# Nanobody variants against a Nocardioides FHA domain-containing protein

Target, an FHA domain-containing protein from Nocardioides (possibly one domain of it): RRAAPGRPTVQPEAVATAGRWRVAFDTGEEFVVEGLALVGRRPEPRGDEPVRHVVPLRSSDMSVSKTHAQFQVVPDGALVVMDRGSTNGSVLVRQGVSRPLTAGRPATLVDGDTVRFGDRTMTVSRESEEQS

Starting nanobody, numbered sequentially along the chain: QVQLQESGGGLVQAGGSLRLSCAASGNISSLAFMGWYRQAPGKEREFVAGILSRGTFYADSVKGRFTISRDNAKNTVYLQMNSLKPEDTAVYYCAAEPRGTIEEYWGQGTQVTVSS

The predicted pose of the binder on its target:
């Protein structure tokens, strides 16, 4: 595959203080979030959305919607998730407490959170210094 | 522990503008998210716009027409609503979430009515 043009060739150490978030799915997929990510059975960017990650999640019971949710790191380094109006909803699990997400409402994630998208799960971890 | 007070609602003709304000008071140092939701009669409450860690977020139905901003010195979030349509008619609620918790704080709402 062709490399994306225009990528910086130098990664200064000062950039490493921007919130780096790693996500890991129960399917075994894992990556560092570098921008807007879409997750679903067959996620499709709309219009001119600057999508950096497209994450297909196979579901044996059809409980994952086509474009189920999005997540991204915002400029202050926080990881944010938003359900895109999925049929079966998304659930944030923090320290053993579950909270259904409201469609269209962003929610802040913290290190160790789990988010359920239908029958699939994503766990998040912070790799860089904390931001206030 | 956190009190939210909305203002700026009212009656406006289609195509007009309104600016909503939400002032936060109390134990506000931990707030990470502030934003706006709306609820029309007989409908579920829906997200409109929010600010989180200097990032801004908008529902598709308002992108390009509404702008959210924050004045940190006044602990106030503003929603500038331009090109208003009758379907924007709703009670608009301010909401806030502290960092690292699942607590939610809500204002009492302000009515926006857009007439044709």

Nothing here is measured in a lab: every structure and every effect is a computer prediction.

## CDR2 and the target's P75–D76 loop

S53D/G55A/F57Q/E97P is predicted to impair binding, so the starting design remains the parent. The variant cannot be placed reliably on the target. In the parent, binder S53 lies against target D76, G55 grazes P75, F57 covers V74 and P106, and E97 forms salt bridges with target R99 and R105. Setting one aspartate beside another, removing an aromatic ring and losing the CDR3 acid could each be costly.

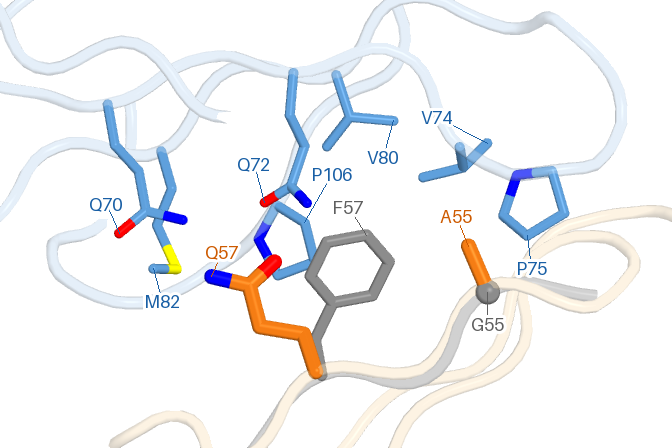
F57Q and G55A laid onto the parent's pose near target V74, P75 and P106, with old side chains gray, new ones orange and target residues blue. Here and below, any dashes link polar atoms that lie close in one sampled model; the text follows the consensus of the predictions, so the two can differ.

S53Q/R54S also scores below the parent and is dropped. Binder R54 only brushes target P75, whereas S53 rests on D76, where a longer glutamine may not fit. The model finds no dependable arrangement for the complex, so this remains an inference.

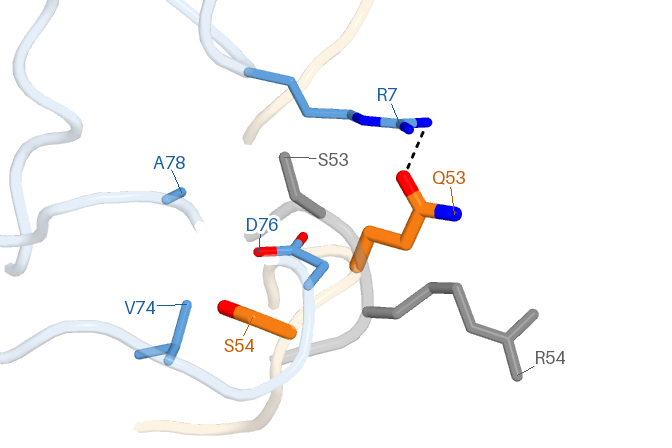
S53Q and R54S with target V74, D76 and A78.

## CDR3 and the target's arginines

G100Y/T101D scores about level with the parent, which is retained. Binder Y100 packs against target V110, which the glycine scarcely reached, but D101 loses the backbone hydrogen bond that T101 made to target R94. Binder Y37 and E104 also gain packing on target T102 and R99, respectively. The gains and the loss may cancel.

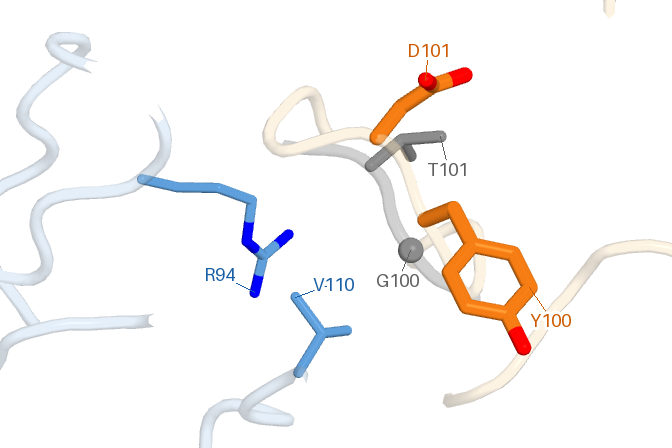
G100Y and T101D beside target R94 and V110.

For R54N/I102A the predicted effect is negative, and the parent stands. The variant's position on the target is uncertain. Binder I102 lies along target R99 and hydrogen-bonds to it through the backbone. Alanine could keep that bond but offers little surface to the arginine's hydrocarbon stem. The loss of binder R54, at the edge of target P75, may matter too.

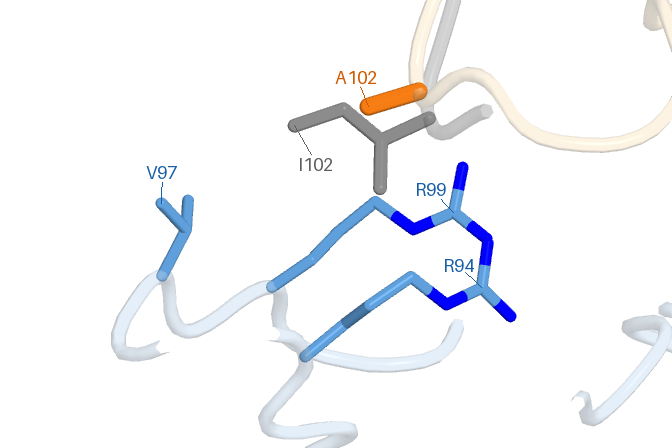
I102A laid onto the parent's pose near target R94, V97 and R99.

## CDR2 and the surface around target V74 and P106

G55I/F57Y/R99I/E104T is predicted to improve binding greatly and becomes the parent. In CDR2, I55 packs against target V74 and P75, where glycine had no side chain to offer. Y57 keeps the aromatic contact with target P106 and trades V74 for M82. Binder S53 now hydrogen-bonds to both the side chain and the backbone of target D76.

In CDR3, binder R99 had no stable contact, and I99 just reaches target T108. T104 gives up the salt bridges to target R99 and R105, although binder E97 maintains its own. Fuller coverage of the nonpolar surface is a plausible source of the gain, as is removing a positive charge from a loop facing arginines, but no substitution is tested alone.

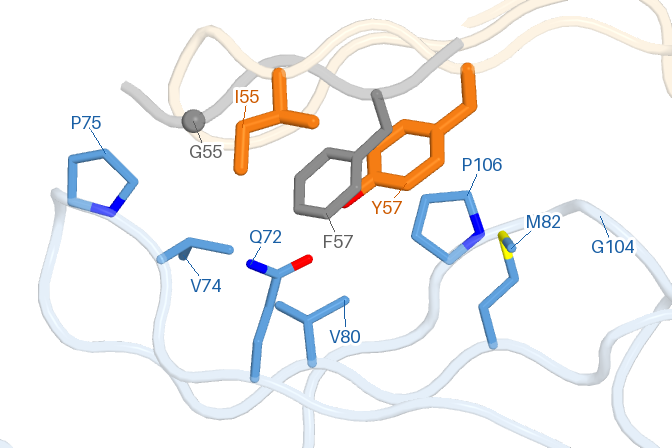
F57Y and G55I against target V74, P75, M82 and P106.

L52D/Y57F scores far below this new parent and is set aside. No well-defined complex emerges. Binder L52 sits on target V80, P106 and T108, a largely nonpolar site where aspartate would probably shed water without finding a compensating charge. Y57F keeps the ring that meets target M82 and P106 but removes its hydroxyl.

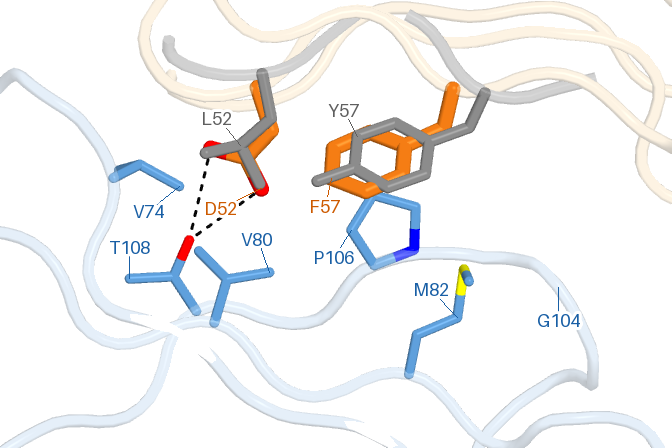
Y57F and L52D near target V80, M82, P106 and T108.

## CDR1, CDR3 and the target's R105–T108 loop

A32Q/F33Q/I55L/E97M is predicted to impair binding severely and is not kept. The model cannot settle on a placement. In the parent, binder F33 lies over target R105 and P106, and E97 pairs with target R99 and R105. Glutamine lacks the flat ring and methionine lacks the charge, so R105 may lose two partners at once. The variant also enlarges A32, which skims target T108, and moves the branch of I55.

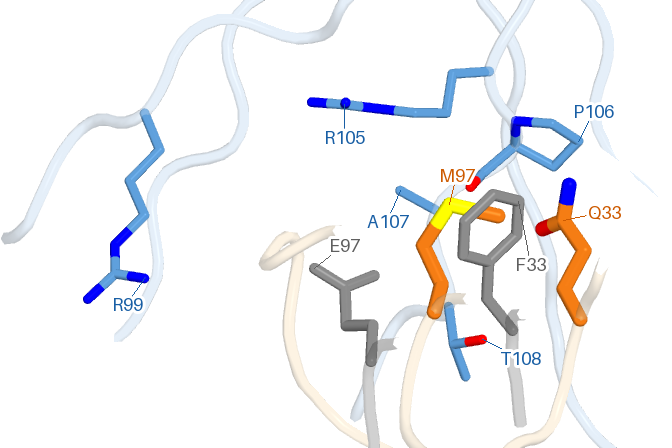
F33Q and E97M near target R99, R105 and P106.

The predicted effect of A32S/S53K/E97W/I102W is strongly negative, leaving the parent in place. The binding geometry is unresolved. Binder K53 could in principle pair with target D76, but it may be too long for the site where serine makes close hydrogen bonds. W97 removes the acid facing the target's arginines, and W102 adds bulk near target R94, V97 and R99. A32S is a smaller change at a light contact.

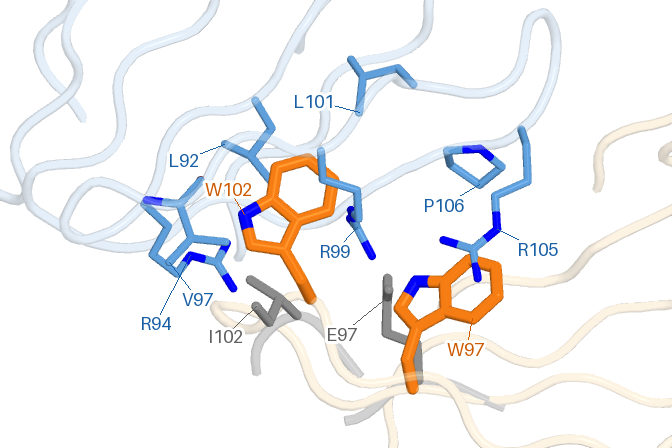
I102W and E97W laid onto the parent's pose near target R94, R99 and R105.

F33I/I55G/Y57F/I102V falls far below the parent and is discarded. It has no trustworthy docked structure, but all four substitutions remove atoms. The binder loses the ring over target R105 and P106, the side chain on V74 and P75, the tyrosine hydroxyl, and a carbon from the lightly engaged I102. Reduced packing is a likely explanation.

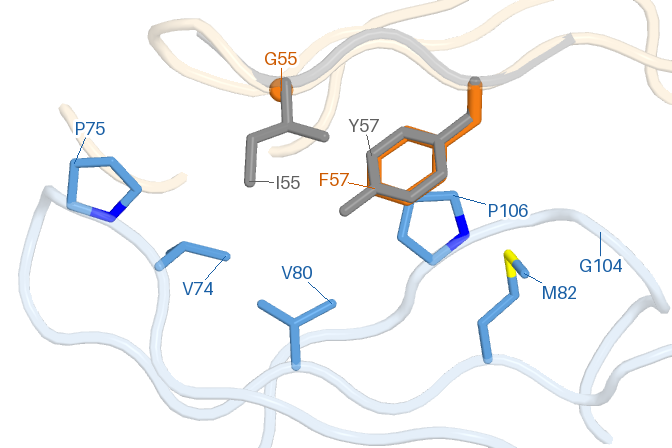
Y57F and I55G laid onto the parent's pose near target V74, P75, M82 and P106.

## The binder's contacts with target D76, V80 and R94

I55A/G100K is predicted to impair binding sharply and is not carried forward. Here the complex is defined well enough to show what changes. Binder A55 makes no lasting contact where isoleucine covered target V74 and P75, and nearby S53 loses its hydrogen bond to the D76 backbone. K100 gains a backbone hydrogen bond to target R94, though it brings a positive charge near that arginine. The pattern suggests that I55 helps seat CDR2, but the lysine may share the blame.

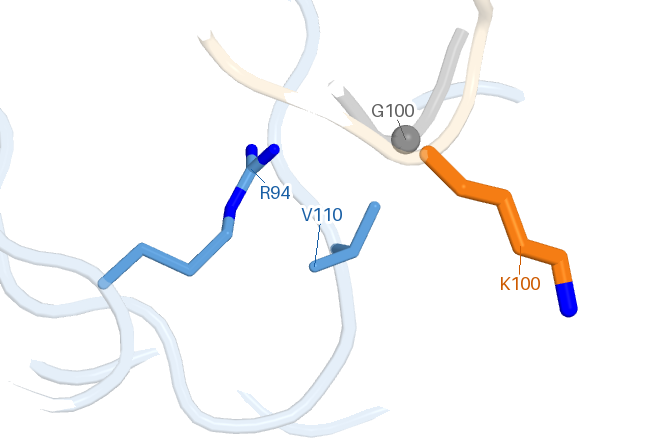
G100K beside target R94 and V110.

L52F/I99V scores well below the parent, which again stands. Both substitutions stay hydrophobic, yet the model is unsure where the nanobody sits. A rigid ring at binder position 52 may be too large for the space against target V80, P106 and T108. V99 shortens a side chain that only just reaches T108.

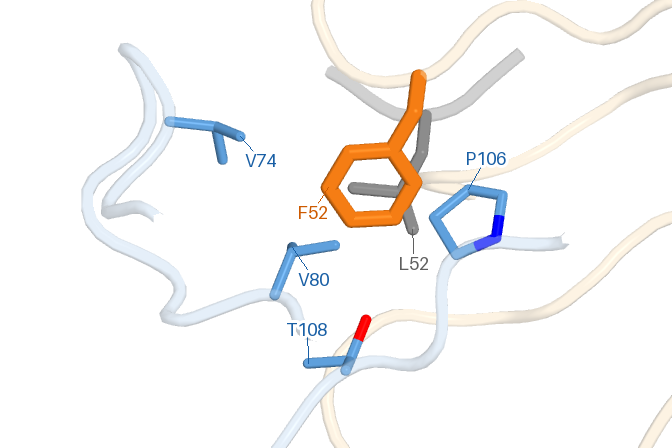
L52F among target V74, V80, P106 and T108.

S53A/R54L has a large negative predicted effect and is dropped. Its placement is unreliable. Alanine removes the hydroxyl from binder S53, the residue that hydrogen-bonds to target D76. Leucine removes the positive charge of binder R54, which lies loosely beside target P75 and D76. Together they probably leave the target's aspartate with a poorer polar environment.

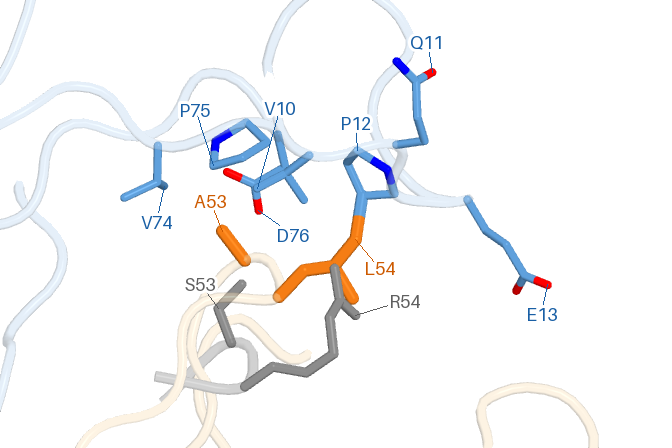
S53A and R54L near target V74, P75 and D76.

## Binder position 57 and its neighbors

Y57F/G100R is predicted to impair binding heavily, and the parent is unchanged. No convincing complex forms. Binder R100 would add a positive charge where glycine lightly touches target R94 and V110, so repulsion is possible. The parent's Y57 packs on target M82 and P106 without an identified hydrogen bond, so its contacts do not explain why the hydroxyl would matter.

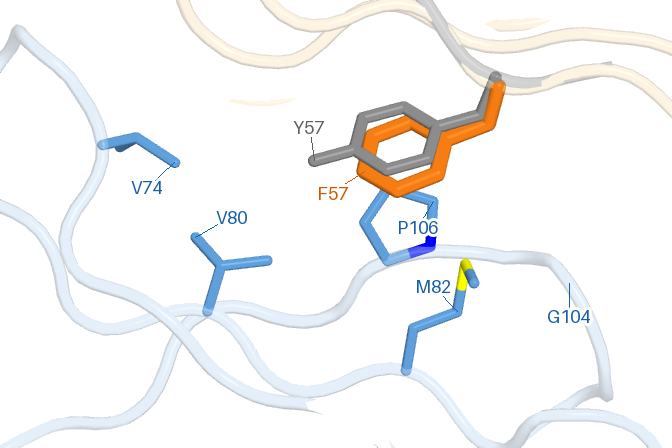
Y57F laid onto the parent's pose near target M82, G104 and P106.

A32G/L52F/Y57R/E97D scores far below the parent and is not adopted. With the orientation in doubt, only the old contacts offer clues. Binder F52 may again crowd target V80, while R57 replaces the ring on M82 and P106 with a flexible, charged chain. D97 keeps its charge but may fall short of target R99 and R105, and G32 removes a methyl near T108.

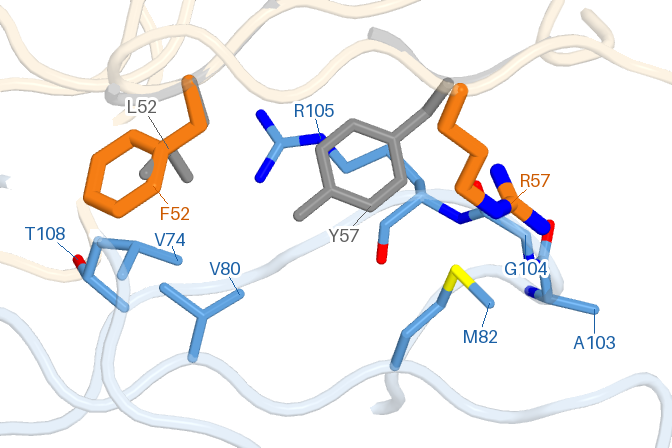
Y57R and L52F laid onto the parent's pose near target V80, M82 and R105.

For F33L/S53L/R54F/Y57R the predicted effect is again strongly negative, and the parent is kept. The model fails to locate the nanobody with any certainty. The variant removes binder rings F33 and Y57 from target P106, and proline generally packs well against aromatic faces. It also puts two hydrophobic residues where binder S53 and R54 faced the acidic D76.

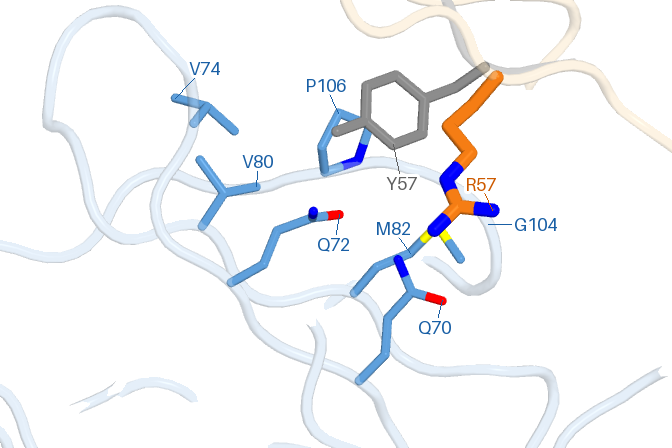
Y57R laid onto the parent's pose near target V74, M82 and P106.

## Binder position 52 and the CDR3 tip

L52Y/S53N/Y57F/G100T is predicted to impair binding markedly and is left behind. Its mode of binding is undetermined. Binder Y52 is another large ring facing target V80 and P106. N53 is polar but may not reproduce serine's geometry at D76, and T100 restricts a flexible glycine near target R94. Every variant carrying Y57F has scored poorly, though always with other substitutions that could account for it.

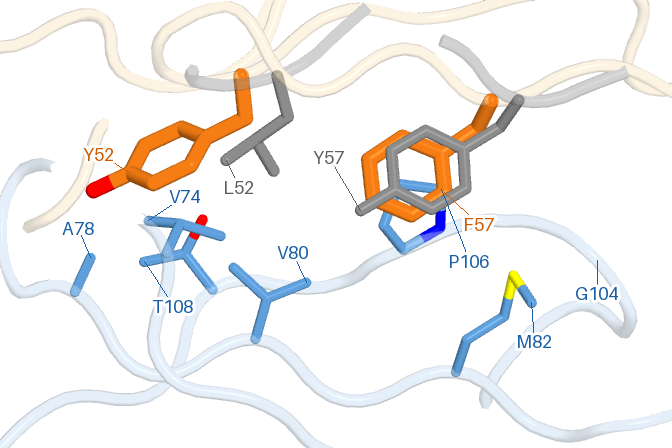
L52Y and Y57F near target V80, M82, P106 and T108.

L52V/T101N scores above the parent and replaces it. Binder V52 still packs on target V80 and P106 but no longer on T108. N101 loses the backbone hydrogen bond to target R94 and only brushes that residue. Elsewhere, binder F47 gains packing on target P106, and R54 on P75. The smaller valine may let these neighbors settle closer, although its effect cannot be separated from that of T101N.

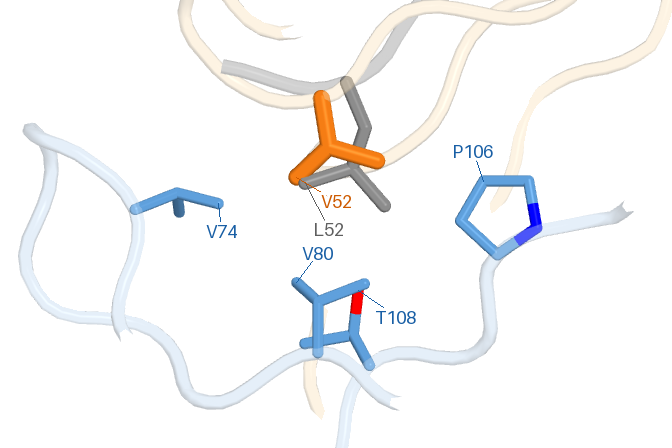
L52V with target V74, V80, P106 and T108.

## What the target asks of a binder

The best design overall carries L52V/G55I/F57Y/R99I/T101N/E104T. It scores far above the start, and its modelled interface is moderately confident.

Final sequence: QVQLQESGGGLVQAGGSLRLSCAASGNISSLAFMGWYRQAPGKEREFVAGIVSRITYYADSVKGRFTISRDNAKNTVYLQMNSLKPEDTAVYYCAAEPIGNIETYWGQGTQVTVSS

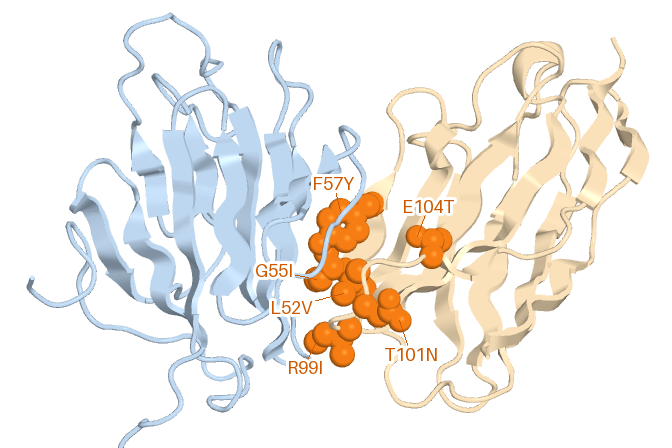
The whole final complex, with the target pale blue, the binder pale orange and the side chains that differ from the start as orange spheres.

The predictions favor broad nonpolar coverage of target V74, V80 and M82 in the strands and P75 and P106 in the loops. Binder F33, F47 and Y57 gather aromatic rings around P106, a compact aliphatic residue at position 52 meets V80, and I55 covers V74 and P75.

Two polar sites complete the core of the modelled interface. Target D76 pairs with the small hydroxyl side chain of binder S53, with R54 alongside on P75. Target R105 takes a salt bridge from binder E97 and a hydrogen bond from framework Y37. At the edge, binder I99 packs on target T108, and I102 on target R94 and R99. The binder's E104 salt bridges and T101 hydrogen bond appear dispensable.

The predictions disfavor variants with an acid or a ring at binder position 52, a replacement for S53, F33 or E97, a smaller residue in place of I55, a nonaromatic residue at 57, or a positive charge at 100. All were tested in combinations, so these preferences are inferred from patterns across variants.